# Side-chain swaps in a minibinder for a PTS EIIA type-2 domain

A serine lay among the mostly nonpolar residues of a β-strand at the heart of the binding site, with helices on either side. The target was a PTS EIIA type-2 domain-containing protein, and the binder a miniprotein of 71 residues.

Target sequence: MNVPGGSKKRVLEEIANLIGREVPGMDSDTVFASLVAREKLGSTGFGNGIAIPHCRLAGCDEPVSAVIHLATPIDFDAIDGAPVDLLFVLLVPQAATDAHLELLRQIASMLDRADVRERLRSAKSGEALYQVVLDVQNGH

Starting binder: QRRRSLFIRFEVELEDERGRRVRAVIYYLQSEDVTIPIFSPLDPVSPRSFLRLFFQALAEFARYLRRRFGQ

The two are predicted to dock like this:
Amino acid sequence: MNVPGGSKKRVLEEIANLIGREVPGMDSDTVFASLVAREKLGSTGFGNGIAIPHCRLAGCDEPVSAVIHLATPIDFDAIDGAPVDLLFVLLVPQAATDAHLELLRQIASMLDRADVRERLRSAKSGEALYQVVLDVQNGH
Amino acid sequence: QRRRSLFIRFEVELEDERGRRVRAVIYYLQSEDVTIPIFSPLDPVSPRSFLRLFFQALAEFARYLRRRFGQ
């Protein structure tokens, strides 16, 4: 009844459609194709129920990001085999720099913290998450 | 036709670590199955500042939602 591989691709498509509809200058088909192309190089499911779908994107002037919490976890071919319910999407300009790669590393490091994952899943205060980001950037 | 979806476009003015103004938008979709805040800067943003600005924007948006919905 469910299609696990279809669920992954369907979620990426829904994310791409939303971004293309709402964010000026974004094209849904381009976002979707770019996310899928990156995913084919290797799953962005990093474990602990987390995925960080990301891609370089033509027509993207500044990074765009989304945080998605799914009510029902999906199969994402994650490294640890666990289903994914929390996705942190990062779209970067086609001419992305080493600083954009560092941004991806910062996101992964933040999401490696169990307290961050718990706060994101519970939809608790953005203020608490902001404090976590400040702590990480200040060395702790 | 949308069934019990909430969509909000929230413009916000942020301050980076150097005190510079950064305009940005949170596009927020809430439905029965998913909640999605999207962060989209309107001004140039250093990648090093991006994550801090994103969560600062979410904090501002959370305050807005509390006032609007009576938390």

All structures were computed, and every reported effect rests on a predicted assessment of the interface rather than on measurement.

Initially, the binder's third strand paired with the target strand running from Ser65 to His69, while its helix lay against target Phe88 and the neighbouring helices. Each variant was made from, and compared with, the best design so far, termed the reference. All swaps were in the binder.

## Tyr27→Lys/Phe54→Tyr/Phe55→Val

Computationally, the binder carrying Tyr27→Lys/Phe54→Tyr/Phe55→Val bound very unfavourably compared with the reference. No reliable pose emerged. Tyr27, on the second strand, had covered target Glu22 and Val23, and both helical phenylalanines had met target Phe88. Losing aromatic surface while adding polarity may have undermined this packing.

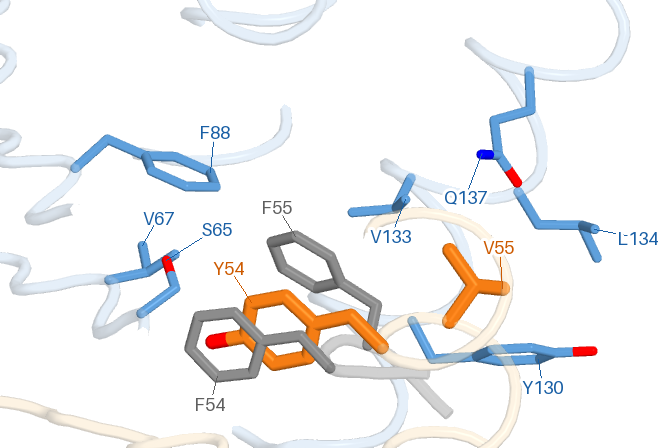
Phe55→Val and Phe54→Tyr near target Val67, Phe88 and Tyr130, with old side chains gray, new ones orange and target residues blue. Here and below, any dashes link polar atoms that lie close in one sampled model; the text counts only contacts that most of the models share.

## Pro47→His/Arg52→Met/Leu58→Gln

In the Pro47→His/Arg52→Met/Leu58→Gln variant, the predicted interaction was greatly weakened. Within the helix, His47 exchanged proline's contact with target His100 for one with Glu102, Met52 lost the hydrogen bond to target Gln137, and Gln58 made no lasting contact. Binder Leu51 also left target Met110, suggesting a less well seated helix.

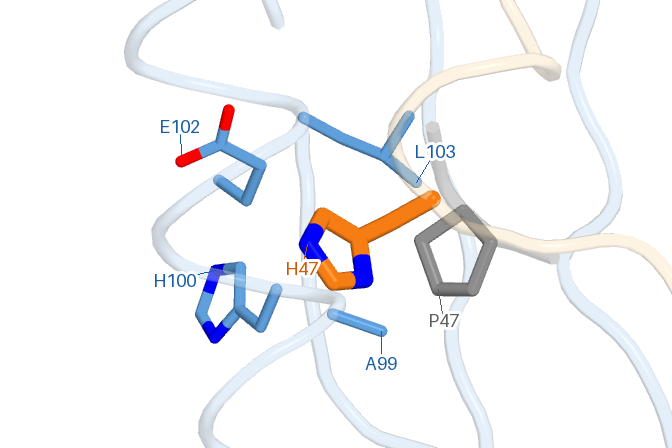
Pro47→His beside target Ala99, His100 and Glu102.

## Phe7→Leu/Leu51→Arg

Phe7→Leu/Leu51→Arg was a large predicted loss for binding. The complex could not be modelled with confidence. Phe7, on the first strand, had rested on target Glu22, and Leu51 among target Phe88, Ile107, Met110 and Val133. A charge in that nonpolar pocket was the likelier culprit.

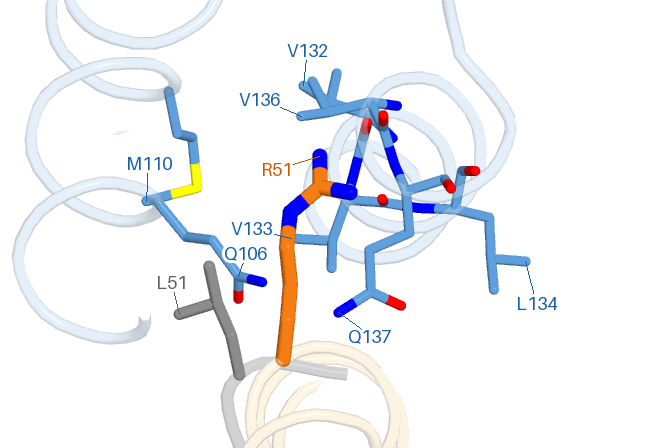
Leu51→Arg, laid onto the earlier pose, near target Gln106, Met110 and Val133.

## Val45→Arg/Pro47→Thr

With Val45→Arg/Pro47→Thr, the binder was predicted to bind far less readily. Its placement became uncertain. The loop backbone at Val45 had hydrogen-bonded to target Glu62, and Pro47 had met target Ala99 and His100. Proline's rigidity may have helped to organise this entry into the helix.

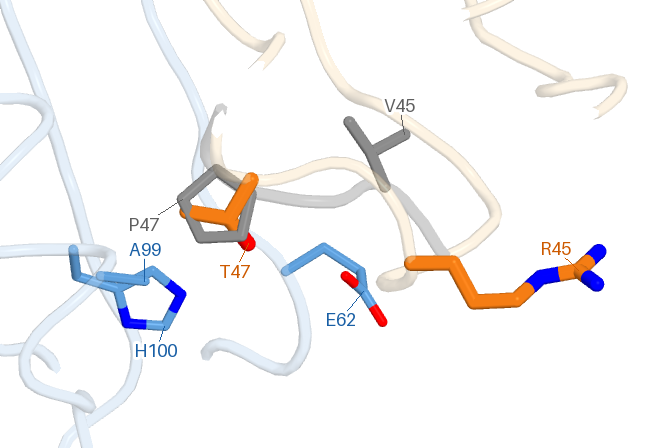
Pro47→Thr and Val45→Arg near target Glu62, Ala99 and His100.

## Gln1→Phe/Asp33→Glu/Phe50→His

The predicted effect of Gln1→Phe/Asp33→Glu/Phe50→His was stronger binding. In the helix, His50 retained phenylalanine's packing against target Pro63, Ser65 and Leu103, lost Val64, and added a hydrogen bond to Ser65. A polar ring plausibly suited that hydroxyl. However, the previously idle N-terminal position also gained target Glu14 and Leu70, so credit could not be apportioned. Glu33 kept the loop's backbone bond to target Ala71. This variant became the reference.

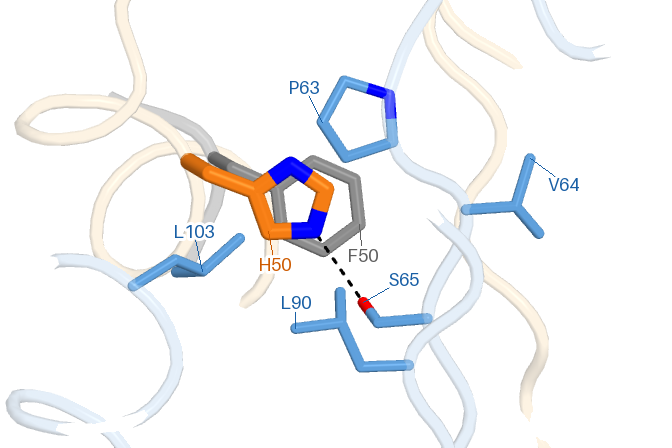
Phe50→His among target Pro63, Ser65 and Leu103.

## Arg2→Lys/Ser40→Met/Phe55→Ala

In the model, Arg2→Lys/Ser40→Met/Phe55→Ala bound unfavourably compared with the reference. Lys2 withdrew from the like-charged target Arg21, and Met40, on the pairing strand, gained packing against target Val23 and Val64. Ala55 still reached target Val133, but loss of the ring's bulk may have outweighed these apparent benefits.

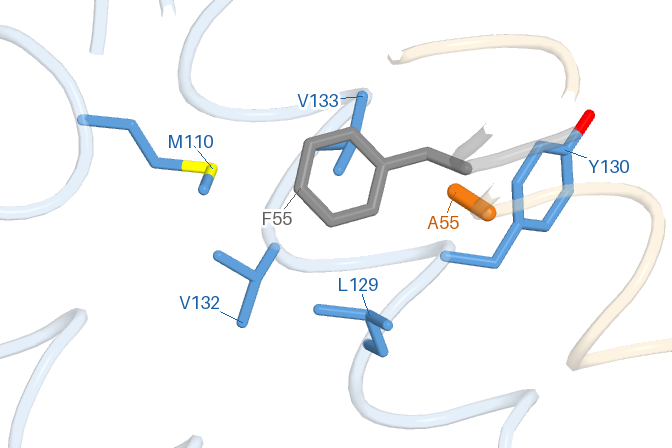
Phe55→Ala near target Met110, Tyr130 and Val133.

## Phe1→Trp/Arg2→Ala/Glu33→Arg

In the Phe1→Trp/Arg2→Ala/Glu33→Arg variant, the computed interaction was essentially preserved. The larger Trp1 additionally reached target Val11 and Ile15, while Ala2 left target Arg21. Arg33 still bonded to target Ala71 despite the charge reversal, as befitted a main-chain contact. The reference was retained.

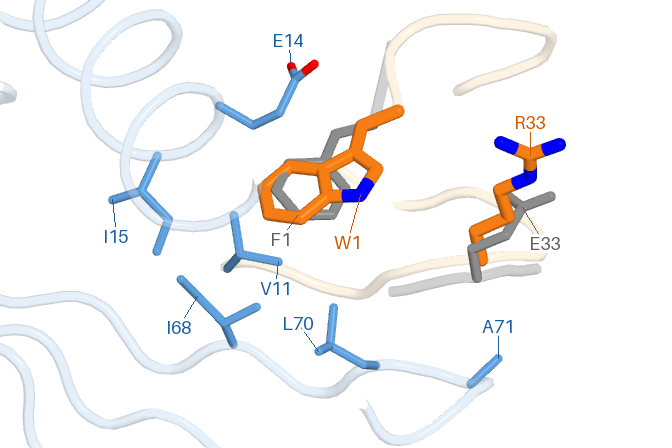
Phe1→Trp and Glu33→Arg near target Ile15, Leu70 and Ala71.

## Phe55→Tyr/Ala59→Lys/Ala62→Ile

Phe55→Tyr/Ala59→Lys/Ala62→Ile was a modelled loss for binding. Tyr55 extended beyond target Val133 to Tyr130, Leu134 and Gln137, Lys59 stayed on target Tyr130, and Ile62 settled against target Gly126, Glu127 and Tyr130. Yet binder Val34 and Phe54 lost target Leu70 and Ala66, respectively, so the bulkier helix face may have disturbed the fit elsewhere.

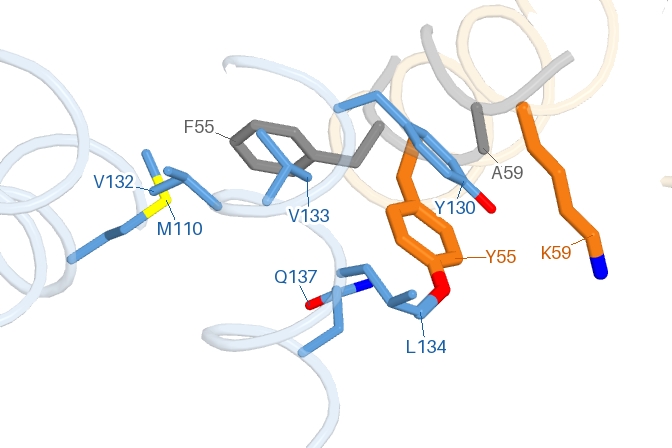
Phe55→Tyr and Ala59→Lys near target Tyr130, Val133 and Leu134.

## Leu29→Met/Ser40→Lys/Phe54→Tyr

Given Leu29→Met/Ser40→Lys/Phe54→Tyr, the binder was expected to bind less readily. Met29 kept target Leu18, and Lys40 lay against target Val23 and Val64. Tyr54 hydrogen-bonded to the backbone of target Val67, while binder Pro37 and Thr35 lost their backbone bonds to target Val67 and His69. The new hydroxyl may have competed with strand pairing.

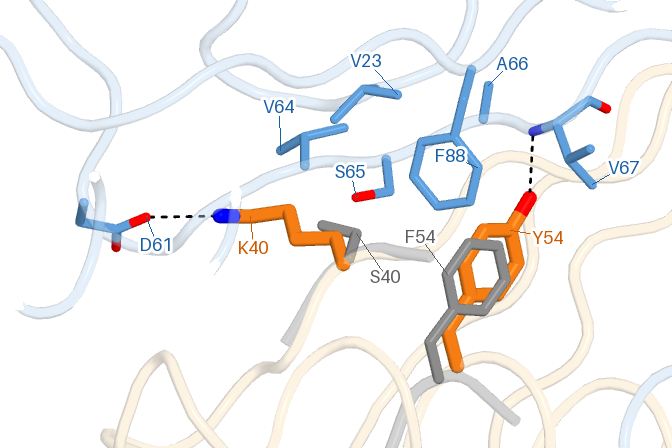
Phe54→Tyr and Ser40→Lys near target Val23, Val64 and Val67.

## Glu33→Asp/Ile36→Tyr/Leu58→Phe

The computed effect of Glu33→Asp/Ile36→Tyr/Leu58→Phe was much weaker binding. Ile36, on the pairing strand, had fitted between target Ile15, Leu18 and Ile68, whereas tyrosine kept only Ile68 and was probably too large. Asp33 lost the bond to target Ala71, although aspartate had made it in the starting design. Phe58 gained packing on target Gly126 and Leu129 without compensating.

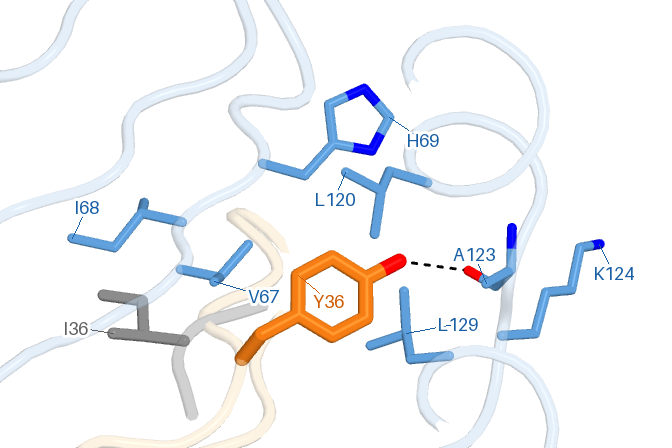
Ile36→Tyr near target Val67, Ile68 and His69.

## Glu17→Pro/Pro37→Thr

Computationally, the binder carrying Glu17→Pro/Pro37→Thr bound favourably compared with the reference. Loop position 17 made no lasting target contact in either form. Thr37 kept the backbone bond to target Val67 but lost proline's packing there, while binder Ile38 gained target Ile15 and His50 gained target Val64. Threonine suits β-strands and restores a backbone NH, which may have eased pairing, though Pro17 could also have stiffened its loop. Both swaps were carried forward.

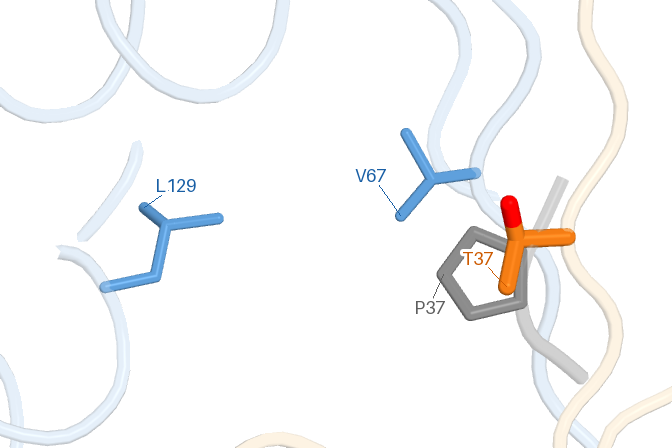
Pro37→Thr near target Val67 and Leu129.

## Leu29→Thr/Glu33→Arg/Pro44→Met

In the Leu29→Thr/Glu33→Arg/Pro44→Met variant, the modelled interaction was severely weakened. The binder shifted: Thr29 lost target Leu18, Arg33 lost the bond to target Ala71, and Met44 lay on target Ala99. Since Arg33 had been tolerated earlier, shortening the second strand's hydrophobic Leu29 was a plausible cause.

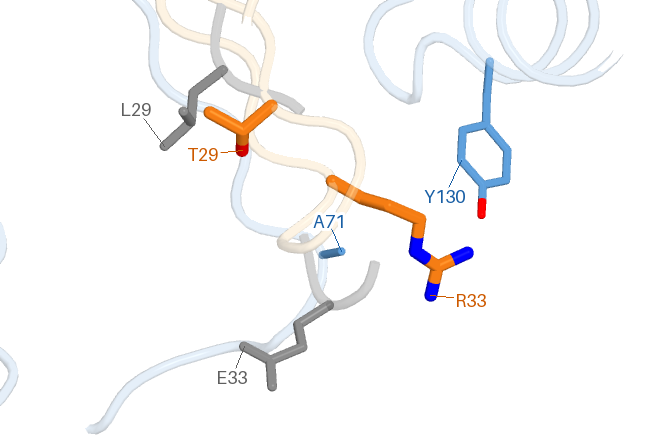
Glu33→Arg and Leu29→Thr, with the old binder laid onto the new pose and target Ala71 and Tyr130 drawn.

## Glu32→Tyr/Val34→Ile/Gln56→Tyr

Glu32→Tyr/Val34→Ile/Gln56→Tyr was predicted to be binding-neutral. Loop residue 32 still only grazed target Ala71, Ile34 added target Ile68 to its Leu70 contact, and Tyr56 rested on target Tyr130 as glutamine had. These seemingly peripheral positions accepted larger side chains, but the swaps were not adopted.

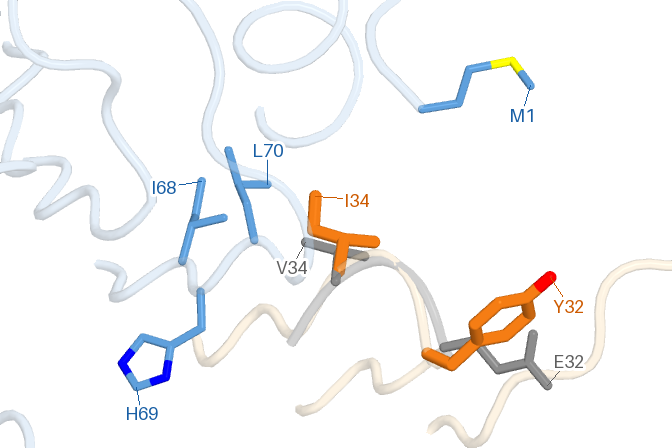
Val34→Ile and Glu32→Tyr near target Ile68, His69 and Leu70.

## Phe7→Val/Phe39→Ile

With Phe7→Val/Phe39→Ile, the modelled binder engaged the target far less readily. Val7 no longer reached target Glu22. Ile39 kept its backbone bond to target Ser65, but binder His50 lost packing on target Val64 and Ser65. Either phenylalanine may have braced the binder's own fold, a role these contacts could not establish.

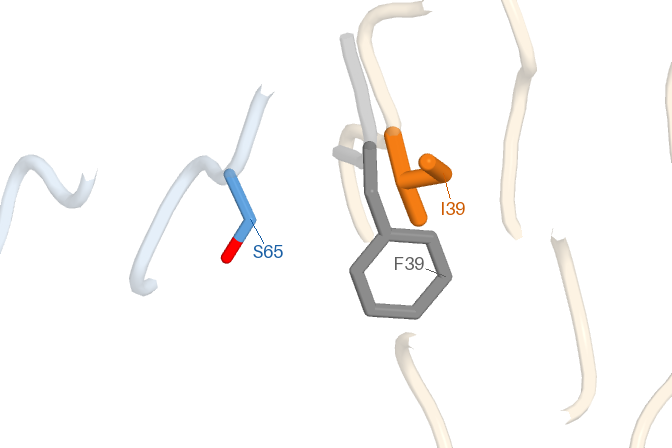
Phe39→Ile opposite target Ser65.

## Pro41→Thr/Pro44→Met/Leu58→Ala

The predicted effect of Pro41→Thr/Pro44→Met/Leu58→Ala was neither stronger nor weaker binding. Thr41, at the end of the pairing strand, loosened its contact with target Glu62, which loop residue Met44 took up. Leu58 had only brushed target Gly126 and Leu129, perhaps explaining why alanine sufficed. The reference stood.

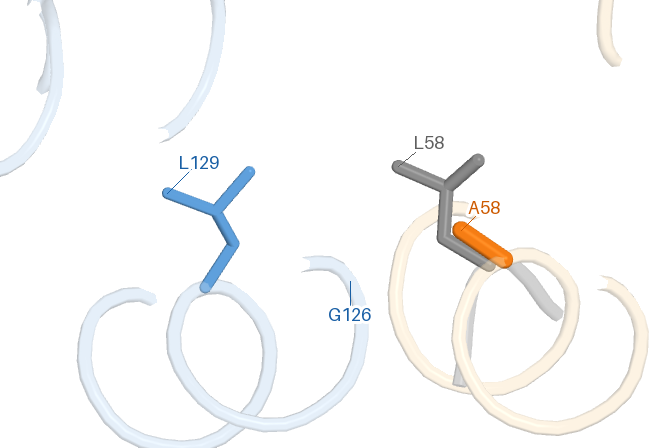
Leu58→Ala near target Gly126 and Leu129.

## Phe7→Trp/Ile36→Met/Phe54→Met

By prediction, the binder carrying Phe7→Trp/Ile36→Met/Phe54→Met bound unfavourably compared with the reference. Met36 kept isoleucine's partners and added target Glu14, but Trp7 left target Glu22 and Met54 lost target Val67. Binder Tyr27 and Leu29 also released target Val23 and Leu18, suggesting that the sheet sat differently against that helix.

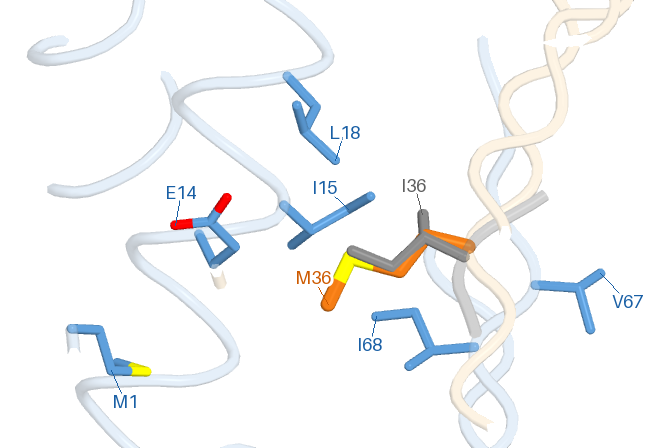
Ile36→Met among target Glu14, Ile15, Leu18 and Ile68.

## Leu29→Val/Phe39→His/Phe55→Asn

In the Leu29→Val/Phe39→His/Phe55→Asn variant, the predicted interaction was sharply weakened. No dependable pose was obtained. Leu29 had met target Leu18, Phe39 had paired with target Ser65, and Phe55 had nestled among target Met110, Leu129, Tyr130 and Val133. Small, polar asparagine seemed ill suited to that pocket, though any of the swaps could have contributed.

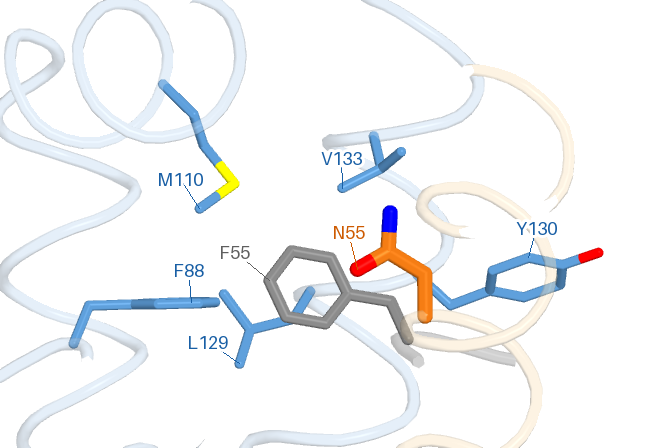
Phe55→Asn, laid onto the earlier pose, among target Met110, Leu129, Tyr130 and Val133.

## What the target wants from a binder

The best design combined Gln1→Phe/Asp33→Glu/Phe50→His with Glu17→Pro/Pro37→Thr. Its interface was modelled confidently, and its predicted binding far exceeded that of the starting design.

Final binder: FRRRSLFIRFEVELEDPRGRRVRAVIYYLQSEEVTITIFSPLDPVSPRSHLRLFFQALAEFARYLRRRFGQ

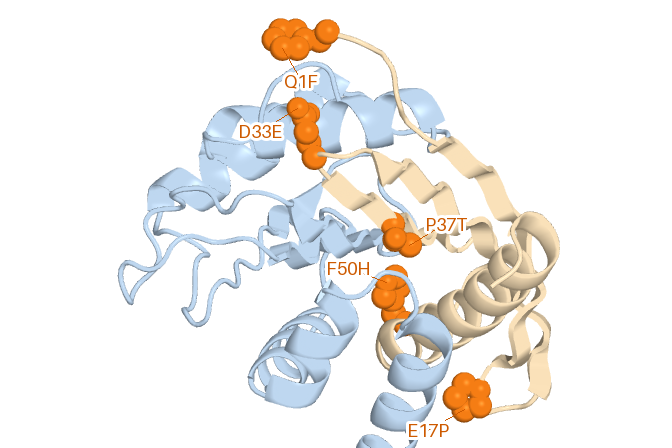
The final complex, with the target pale blue, the binder pale orange and side chains that differ from the start as orange spheres.

Because swaps were always made in groups, preferences at single positions remained inferences. The predictions favoured unbroken backbone pairing from binder positions 33, 35, 37 and 39 to target Ala71, His69, Val67 and Ser65, with threonine at 37. Alongside, aliphatic Leu29, Ile36 and Ile38 covered the target helix around Leu18, and aromatic Phe7 and Tyr27 met target Glu22.

In the binder's helix, the predictions favoured Pro47 at the entry, His50 as a hydrogen-bond partner for target Ser65, and Leu51, Phe54 and Phe55 against the nonpolar surface around target Phe88, Met110 and Val133. Binder Arg63 and Arg66 formed salt bridges with target Glu127 but were never varied. Positions 32, 34, 41, 44 and 56 appeared more permissive.

The predictions argued against a charge at binder position 51, tyrosine at 36 or 54, shorter side chains at 29, and replacing the phenylalanines at 7, 39 or 55. Added contacts tended to be unhelpful when they came at the expense of strand pairing or the existing hydrophobic fit.